Changing a nanobody's contact surface on S100-B, one round at a time

The target is S100-B from Osmeridae, the smelt family; the chain shown may be one domain of the protein.

Target sequence: MTDLENSLATIIDVFHKHAEKEGDKHKLKKSELKDLINDELPNLVGQVKDQATMDSLMESLDSDGDSECDFQEFMTFITMVAVCCHEFFEHHEDE

The binder is a nanobody of 113 residues, numbered sequentially along the chain shown.

Starting nanobody sequence: EVQLVESGGGVVQPGGSLRLSCVASRISSSILVMAWYRQTPGNQRDWLATITILGFALYADSVKGRFTVSRDNAKNTVYLQMNSLRPEDTALYYCRDAMTGYWGQGTLVTVSS

In silico complex, binder last:
């Protein structure tokens, strides 16, 4: 398994671990996504405490109106974090 | 289609402050990732800061501690608060939707004694 393959497997496993806790095993409720962010991304995103912020995030991920986040929408969220970090990484070669 | 409009540029003395705004139009939902860049004549655009819809922000070392990015998701607006301005901060300032790659038209900031 290459590093990239391991990374993808880890992303999938993290989604699965949190989505399986309650309800639909293939979707994250807003509360499950909030917990995922706070538990798995505390250094990159920090702690999300504001409900209005989570509401904005869920609305922007363009869920199918069920207030839940499927894997494709989760990957959009992951892309958001990666793009933010990539902007920083790409422009700090001169450190 | 997303249109990004920067505003708040102007002429300011060294040590002064400005607050830039970037408004995204024609979208009812908030933009996930917004970034600020600046450009001087003859140079590539320099990344300054990026902020996510969650309010998490990262900064270039050159502006860290002097510039602060923030956002108001209800207004679909991102701000760049610039303090302790120096003549080398003179540039055309752009906002960018980092998920789509769209750029605003820019707002000019001139810092001169």

No laboratory test stands behind what follows: the structures and the effects on binding are all a model's predictions. The modelled site on the target is mostly helical, with a loop from Asn43 to Val48 along one side. Its center is greasy, formed by target residues such as Ile37, Val45, Val48, Leu57, Phe77 and Met80, and the binder's Leu54, in CDR2, sits among them. At one edge, target Ser56, Glu59 and Ser60 face the binder's CDR1. At another, target Glu87 pairs with the binder's Arg96 in a salt bridge and forms a hydrogen bond with the binder's Tyr37, while target Phe88 and His91 lie against the binder's Trp47. Each round below alters the best design so far, called the reference, and a change is kept only if the new design ranks higher.

What should we expect from Ser29→Arg + Ser30→His + Ile53→Val, two changes in CDR1 and one in CDR2?

Predicted affinity is about the same, so the starting design remains the reference. Arg29 adds a hydrogen bond to the backbone of target Ser60, and His30 adds one to target Glu59. Val53 still touches target Ser56 and Leu57 but loses Met80, and the binder's Leu54 loses Val45 and Phe77. The new polar contacts may simply offset the lost greasy ones, though the three changes cannot be separated.

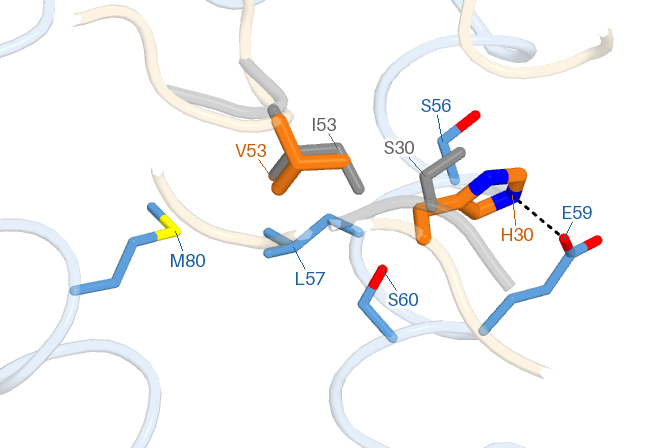
Ser30→His and Ile53→Val in close-up, with old side chains in gray, new ones in orange, and target residues Ser56, Leu57, Glu59, Ser60 and Met80 in blue. In every panel, a dashed line is a polar contact in that particular model; the discussion ignores those that don't recur across predictions.

Leu58, in CDR2, rests on target Cys84 and Phe88. Does an aromatic ring with a hydroxyl, Leu58→Tyr, serve better there?

With this change the design is expected to be a weaker binder, and the reference stays. The model cannot place Tyr58 reliably, so the contacts do not explain the loss. All that can be said is that leucine's two greasy contacts are no longer assured.

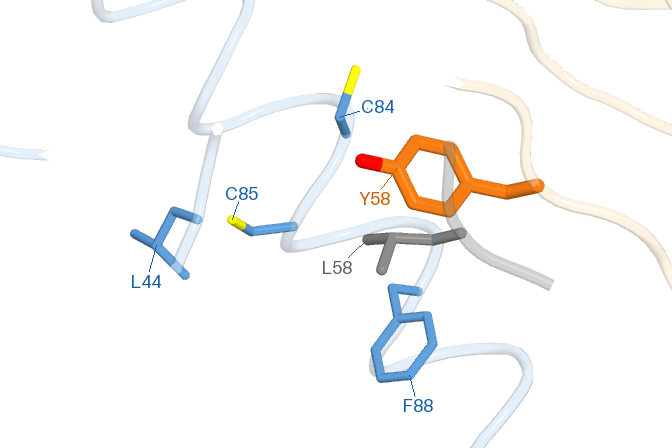
Leu58→Tyr in close-up, with target residues Leu44, Cys84, Cys85 and Phe88.

How does the center of the site respond to Leu54→Gln, a swap of similar size but different polarity?

It is predicted to destabilize the complex severely, and the reference is unchanged. Leu54 touches six greasy target residues: Ile37, Val45, Val48, Leu57, Phe77 and Met80. Gln54 has no dependable position in the model. A likely reason is that a polar amide is poorly suited to such greasy surroundings.

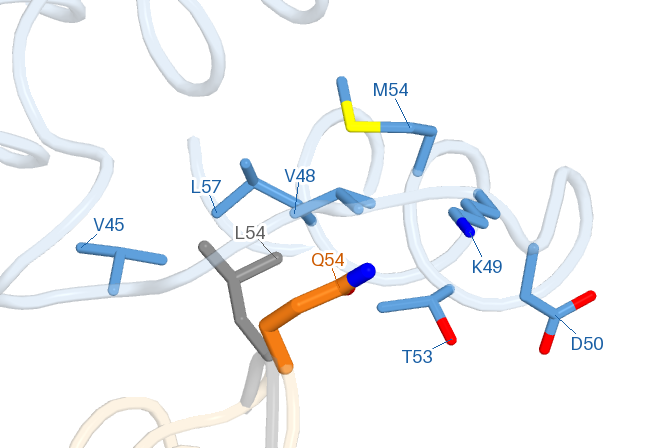
Leu54→Gln laid onto the earlier design's pose, with target residues Val45, Val48, Lys49, Asp50, Thr53, Met54 and Leu57.

Can CDR1 take more polar character, with a CDR2 threonine made greasy in the same round: Ser30→Asp + Leu32→His + Thr52→Val?

The combination ranks lower, and the reference stays. The binder's Ser30 had a backbone hydrogen bond to target Ser60; Asp30 keeps only a slight touch there. His32 gains a hydrogen bond to Ser60 and still meets Met80, while Val52 keeps both of threonine's contacts, target Met80 and Cys84. Elsewhere, the binder's Ile53 loses Ser56 and Leu57. The weakened hold on this edge of the target may account for the drop, but no single change can be blamed.

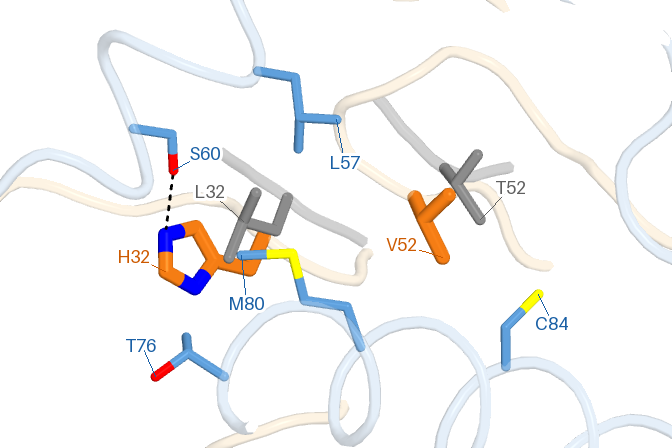
Leu32→His and Thr52→Val in close-up, with target residues Leu57, Ser60, Thr76, Met80 and Cys84.

If the center of the site is greasy, would a larger greasy group do well there? The round pairs Leu54→Phe with Ser29→Tyr in CDR1.

Predicted binding is far weaker, and the reference does not change. Neither new ring is placed with confidence, so the contacts cannot divide the blame. One possibility is size: both changes bring in a much bulkier side chain, and Leu54 was already surrounded by target residues.

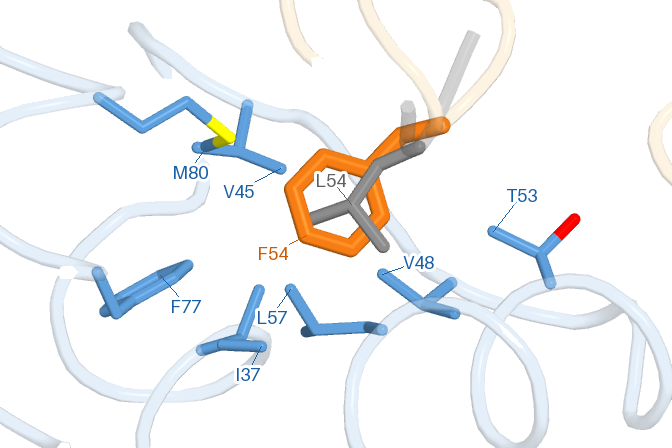
Leu54→Phe in close-up, with target residues Ile37, Val45, Val48, Thr53, Leu57, Phe77 and Met80.

What of Leu54→His, a ring that is smaller than phenylalanine's but polar?

This design, too, ranks far lower, and the reference holds. Again the model finds no trustworthy position for the new side chain where leucine had its six greasy neighbors. Histidine's polarity is the probable difficulty, as it was with glutamine.

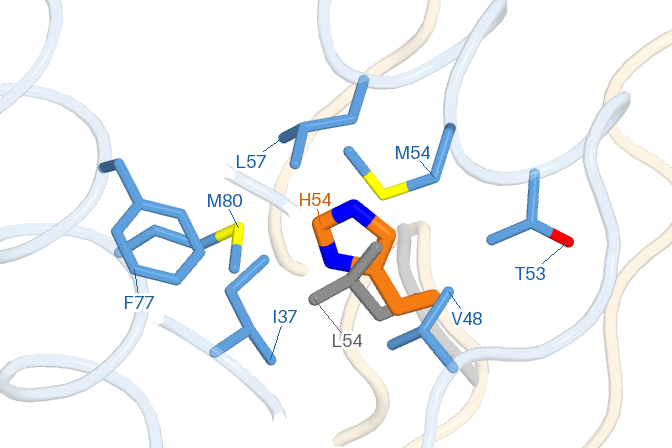
Leu54→His laid onto the earlier design's pose, with target residues Ile37, Val48, Thr53, Met54, Leu57, Phe77 and Met80.

Ala98, in CDR3, lies near target Val83 and Glu87 but has little contact with either. What does one added hydroxyl do, in Ala98→Ser?

It is predicted to stabilize the complex, and the design with Ser98 becomes the reference. Ser98 forms a hydrogen bond with target Glu87. Because this is the only change, the gain belongs to it, and the small polar group beside an acidic residue is the likely cause.

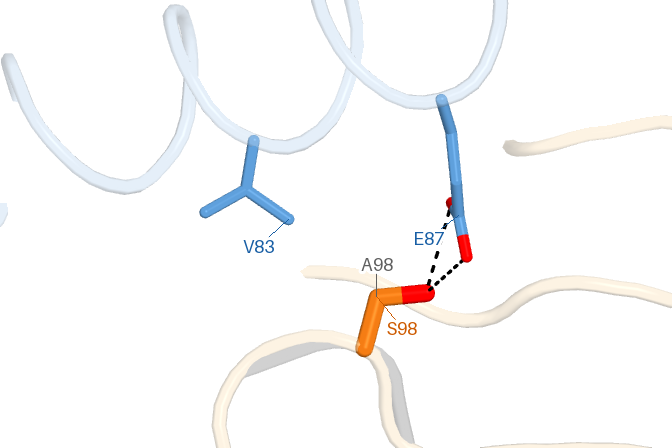
Ala98→Ser in close-up, with target residues Val83 and Glu87.

Starting now from the design with Ser98, what follows from Leu32→His + Leu58→Ile, one change in CDR1 and one in CDR2?

Predicted affinity decreases greatly, so the Ser98 design stays the reference. His32 gains a hydrogen bond to target Ser60 and keeps leucine's contacts with Ser60 and Met80. Ile58 keeps target Phe88 but loses Cys84. Further off, the binder loses Ser30's backbone hydrogen bond to Ser60 and Tyr37's hydrogen bond to Glu87. Those two losses plausibly outweigh the one gain, though which change brings them about is unclear.

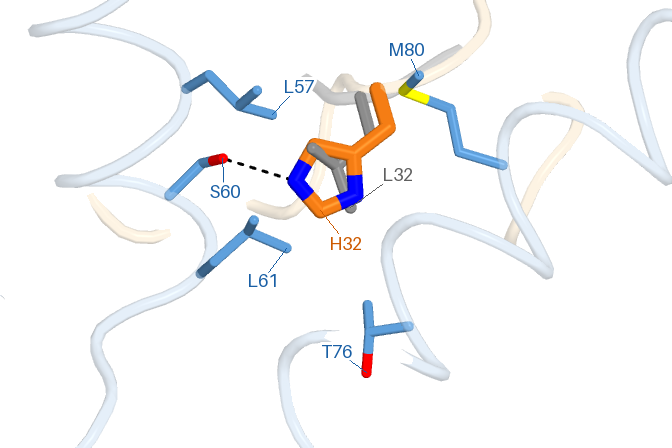
Leu32→His in close-up, with target residues Leu57, Ser60, Leu61, Thr76 and Met80.

Does the CDR1 edge welcome a tyrosine when CDR2 changes with it, as in Ser29→Tyr + Ile53→Thr?

The pair is expected to be a much weaker binder, and the reference remains as it was. Tyr29 finds no lasting contact with the target, where Ser29 had touched Ser60. Thr53 only grazes residues that Ile53 had packed against, namely target Ser56, Leu57 and Met80. Threonine is smaller and more polar than isoleucine, which may explain its poorer hold, but the two changes were made together.

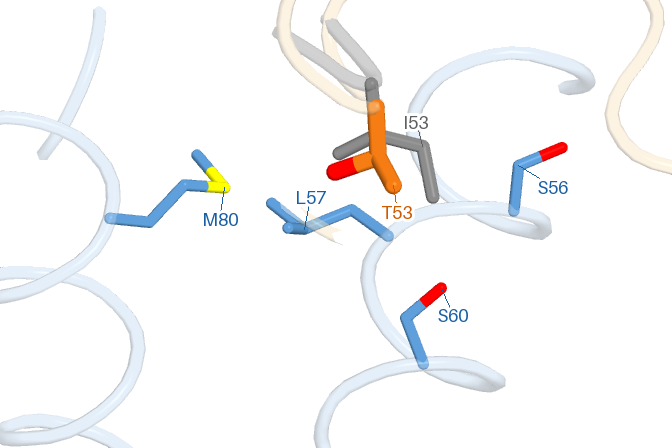
Ile53→Thr in close-up, with target residues Ser56, Leu57, Ser60 and Met80.

Ser30 holds target Ser60 through its backbone. Is its side chain needed, or will Ser30→Pro do?

The two designs rank about level, and the reference is kept. Pro30 retains the backbone hydrogen bond to Ser60 and adds contacts with target Ser56 and Glu59, while the binder's Leu54 loses Thr53. With the main contact here belonging to the backbone, it makes sense that the side chain can change at little cost.

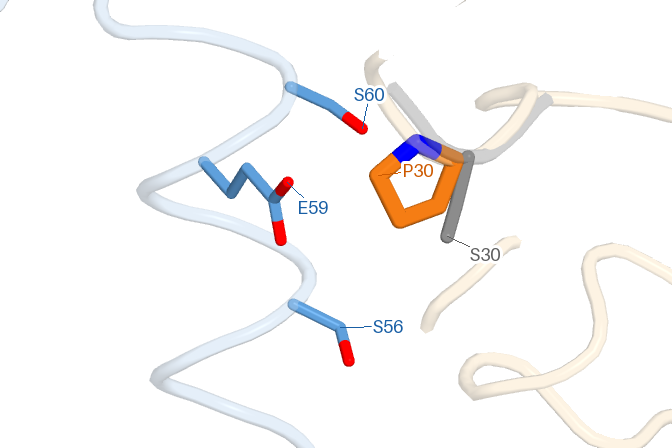
Ser30→Pro in close-up, with target residues Ser56, Glu59 and Ser60.

What happens when two neighboring positions both become greasier, in Val33→Leu + Thr50→Val?

Predicted binding is stronger, and this design, which also carries Ser98, becomes the reference. Leu33 still meets target Met80 and now reaches Val83 and Cys84 as well. Val50 keeps Cys84 but gives up threonine's hydrogen bond to Glu87. Around them, the binder's Trp47 takes up a hydrogen bond to Glu87 as Tyr37 loses its own. The broader greasy contact of the longer Leu33 probably helps, but the two changes share the credit.

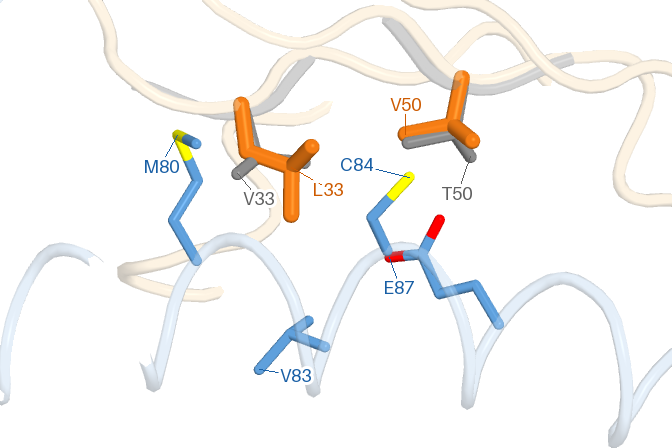
Val33→Leu and Thr50→Val in close-up, with target residues Met80, Val83, Cys84 and Glu87.

Phe56, in CDR2, covers target Leu44, Val45 and Cys84. Can a small polar residue replace it, in Phe56→Ser + Leu58→Ile?

The design ranks far lower, and the reference is unchanged. Ser56 makes a hydrogen bond to the backbone of target Val45 but loses all three of phenylalanine's packing contacts. Ile58 keeps Phe88, just as Leu58 did, and the binder's Val50 loses Cys84. Serine is too small to cover what the ring covered, which is a likely part of the trouble, though Ile58 may contribute.

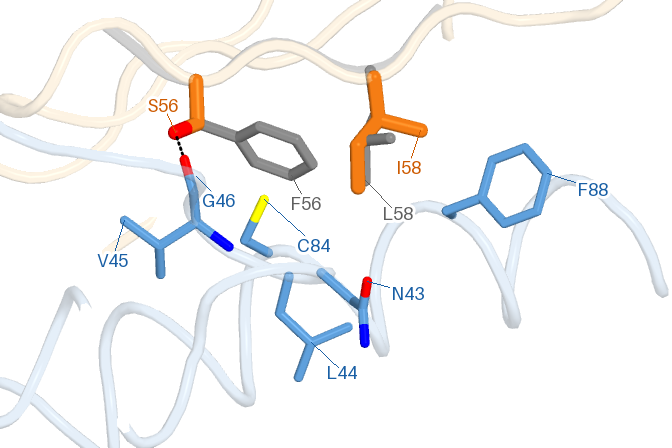
Phe56→Ser and Leu58→Ile in close-up, with target residues Asn43, Leu44, Val45, Gly46, Cys84 and Phe88.

How does tyrosine at position 58 fare against the present reference, in Ile31→Pro + Leu58→Tyr + Gly101→His?

Predicted affinity barely moves, and the reference stays in place. This time Tyr58 has a clear position: it forms a hydrogen bond to the backbone of target Leu44 and touches Cys84 and Phe88. Pro31 and His101 have no lasting contact with the target, nor did the residues they replace. The contacts do not explain why the better-anchored Tyr58 brings no overall gain.

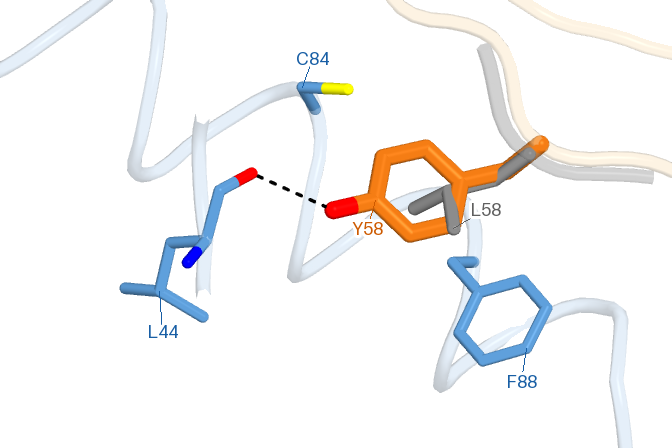
Leu58→Tyr in close-up, with target residues Leu44, Cys84 and Phe88.

Three CDR2 positions change at once in Thr52→Leu + Ile53→Gln + Phe56→Trp. Does the target accommodate the new set?

It is predicted to destabilize the complex badly, and the reference stands. None of the three new side chains has a dependable position, so nothing shows which one does the harm. Together they replace residues that touched target Met80, Cys84, Ser56, Leu57, Leu44 and Val45, a large part of the surface to put in doubt.

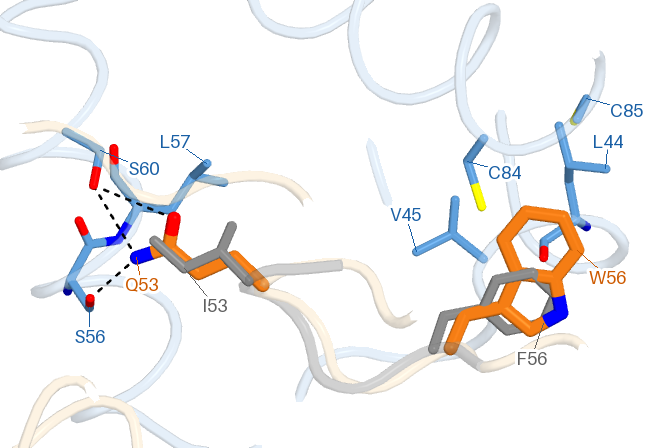
Ile53→Gln and Phe56→Trp in close-up, with target residues Leu44, Val45, Ser56, Leu57, Ser60, Cys84 and Cys85.

Leu33 now touches target Met80, Val83 and Cys84. Would the still larger Leu33→Trp cover more?

The tryptophan design is expected to be a far weaker binder, so leucine stays in the reference. The model cannot settle on a position for Trp33. As the new side chain is also greasy, its bulk is the likelier problem.

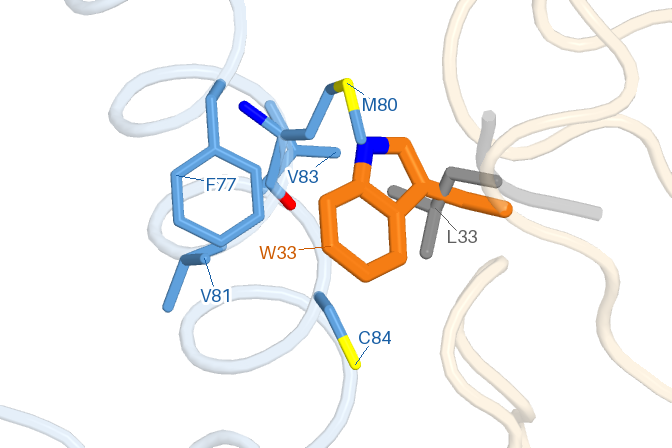
Leu33→Trp in close-up, with target residues Phe77, Met80, Val81, Val83 and Cys84.

What do a charge in CDR2 and a greasy side chain in CDR3 do together, in Thr52→Asp + Ser98→Leu?

Predicted binding is weaker, and the reference is retained. Asp52 keeps target Met80 but loses Cys84. Leu98 packs against Val83 and Glu87, yet serine's hydrogen bond to Glu87 is gone. So are Trp47's hydrogen bond and Arg96's salt bridge to the same glutamate, with only Tyr37's hydrogen bond regained. The poorer polar hold on Glu87 is a plausible cause, but the two changes are not separated.

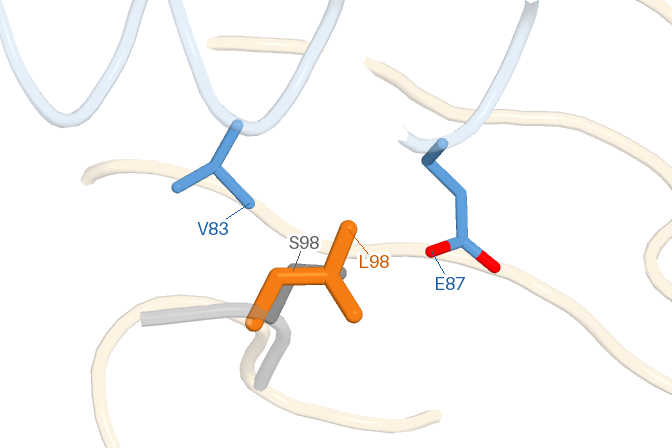
Ser98→Leu in close-up, with target residues Val83 and Glu87.

Are the residues the reference has gained still useful? Leu33→Ile + Val50→Thr + Ser98→Ala restores the starting residues at 50 and 98 and tries a new one at 33.

The design ranks far lower, and the reference keeps all three of its residues. Ile33 touches the same target residues as Leu33. Thr50 regains a hydrogen bond to Glu87 but loses Cys84, while Ala98 gives up serine's hydrogen bond to Glu87. The binder's Trp47 also loses its hydrogen bond to Glu87 and its contact with Phe88. Fewer partners for the acidic Glu87 may be part of the reason, but the shares of the three changes are unknown.

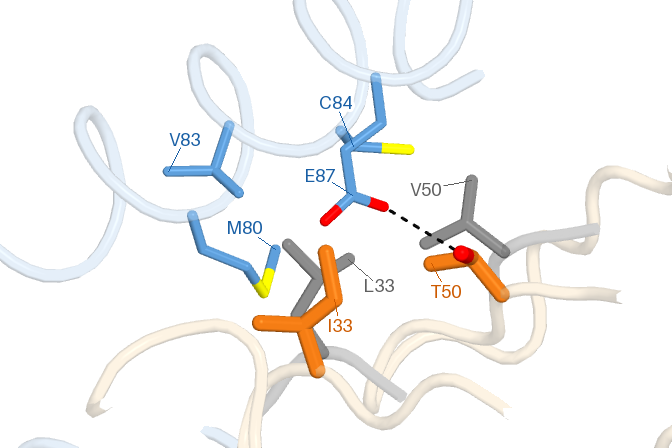
Leu33→Ile and Val50→Thr in close-up, with target residues Met80, Val83, Cys84 and Glu87.

Tyr58 and Pro31 return, now beside a long, flexible greasy side chain: what does Ile31→Pro + Thr52→Met + Leu58→Tyr do?

It is predicted to stabilize the complex, and this design becomes the reference. Met52 keeps target Met80 and Cys84 and adds Val45. Tyr58 again bonds to the backbone of Leu44 and touches Cys84 and Phe88, while Pro31 makes no steady contact. The binder's Phe56 moves from Leu44 to Gly46 and Gln47, and Leu54 loses Ile37 and Val45. Methionine's added greasy reach is a reasonable explanation, as Pro31 and Tyr58 gave no gain when joined with His101, but Met52 was never tried alone.

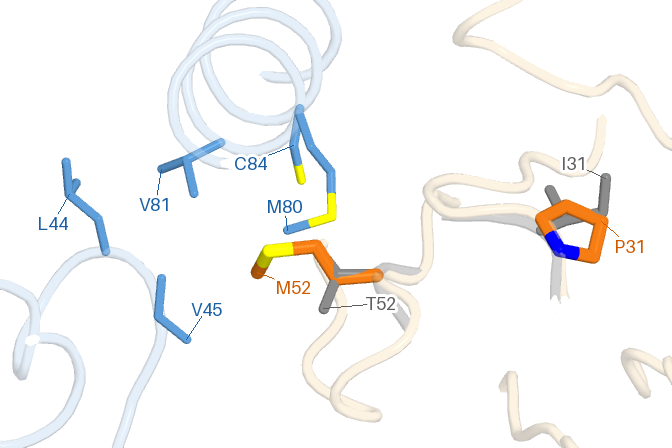
Ile31→Pro and Thr52→Met in close-up, with target residues Leu44, Val45, Met80, Val81 and Cys84.

That design is the best of all the rounds, and it is predicted to bind far more strongly than the starting one. It carries Pro31, Leu33, Val50, Met52, Tyr58 and Ser98.

Best nanobody sequence: EVQLVESGGGVVQPGGSLRLSCVASRISSSPLLMAWYRQTPGNQRDWLAVIMILGFAYYADSVKGRFTVSRDNAKNTVYLQMNSLRPEDTALYYCRDSMTGYWGQGTLVTVSS

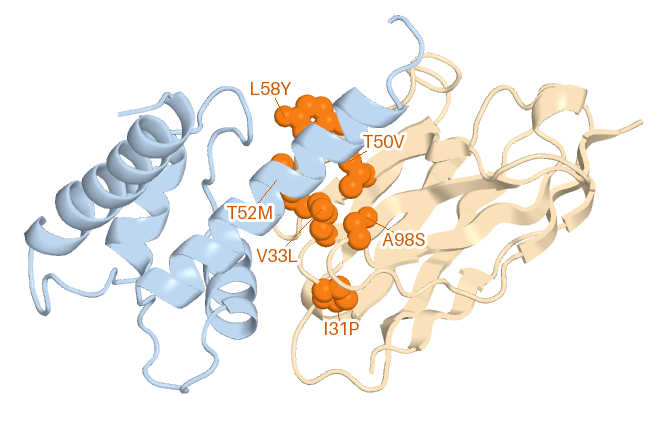
The whole final complex, with the target in pale blue, the binder in pale orange, and the side chains that differ from the start as orange spheres.

What, then, does this target want from a binder? The predictions favor a greasy CDR2 center built around Leu54. Polar Gln and His each fared far worse there alone, and bulky Phe did so alongside Tyr29. Around it, Leu33, Val50, Met52, Ile53 and Phe56 supply fitted greasy contacts. Trp33 is disfavored on its own; the poor results with Thr or Gln at 53, and with Ser or Trp at 56, came in combinations, so they are only cautions. Position 58 depends on its surroundings: Tyr ranked lower in the starting design, yet belongs to the best one.

Target Glu87 calls for polar or positively charged partners. Ser98 is the clearest gain, and Arg96, never varied here, forms a salt bridge with it. Near target Ser60, the backbone of residue 30 matters more than its side chain, since Pro30 changes little; Asp30 and Tyr29 appear only in designs that ranked lower. In short, the predictions favor filling the greasy center without overfilling it, keeping polar groups facing Glu87, and checking whether a new hydrogen bond costs contacts elsewhere.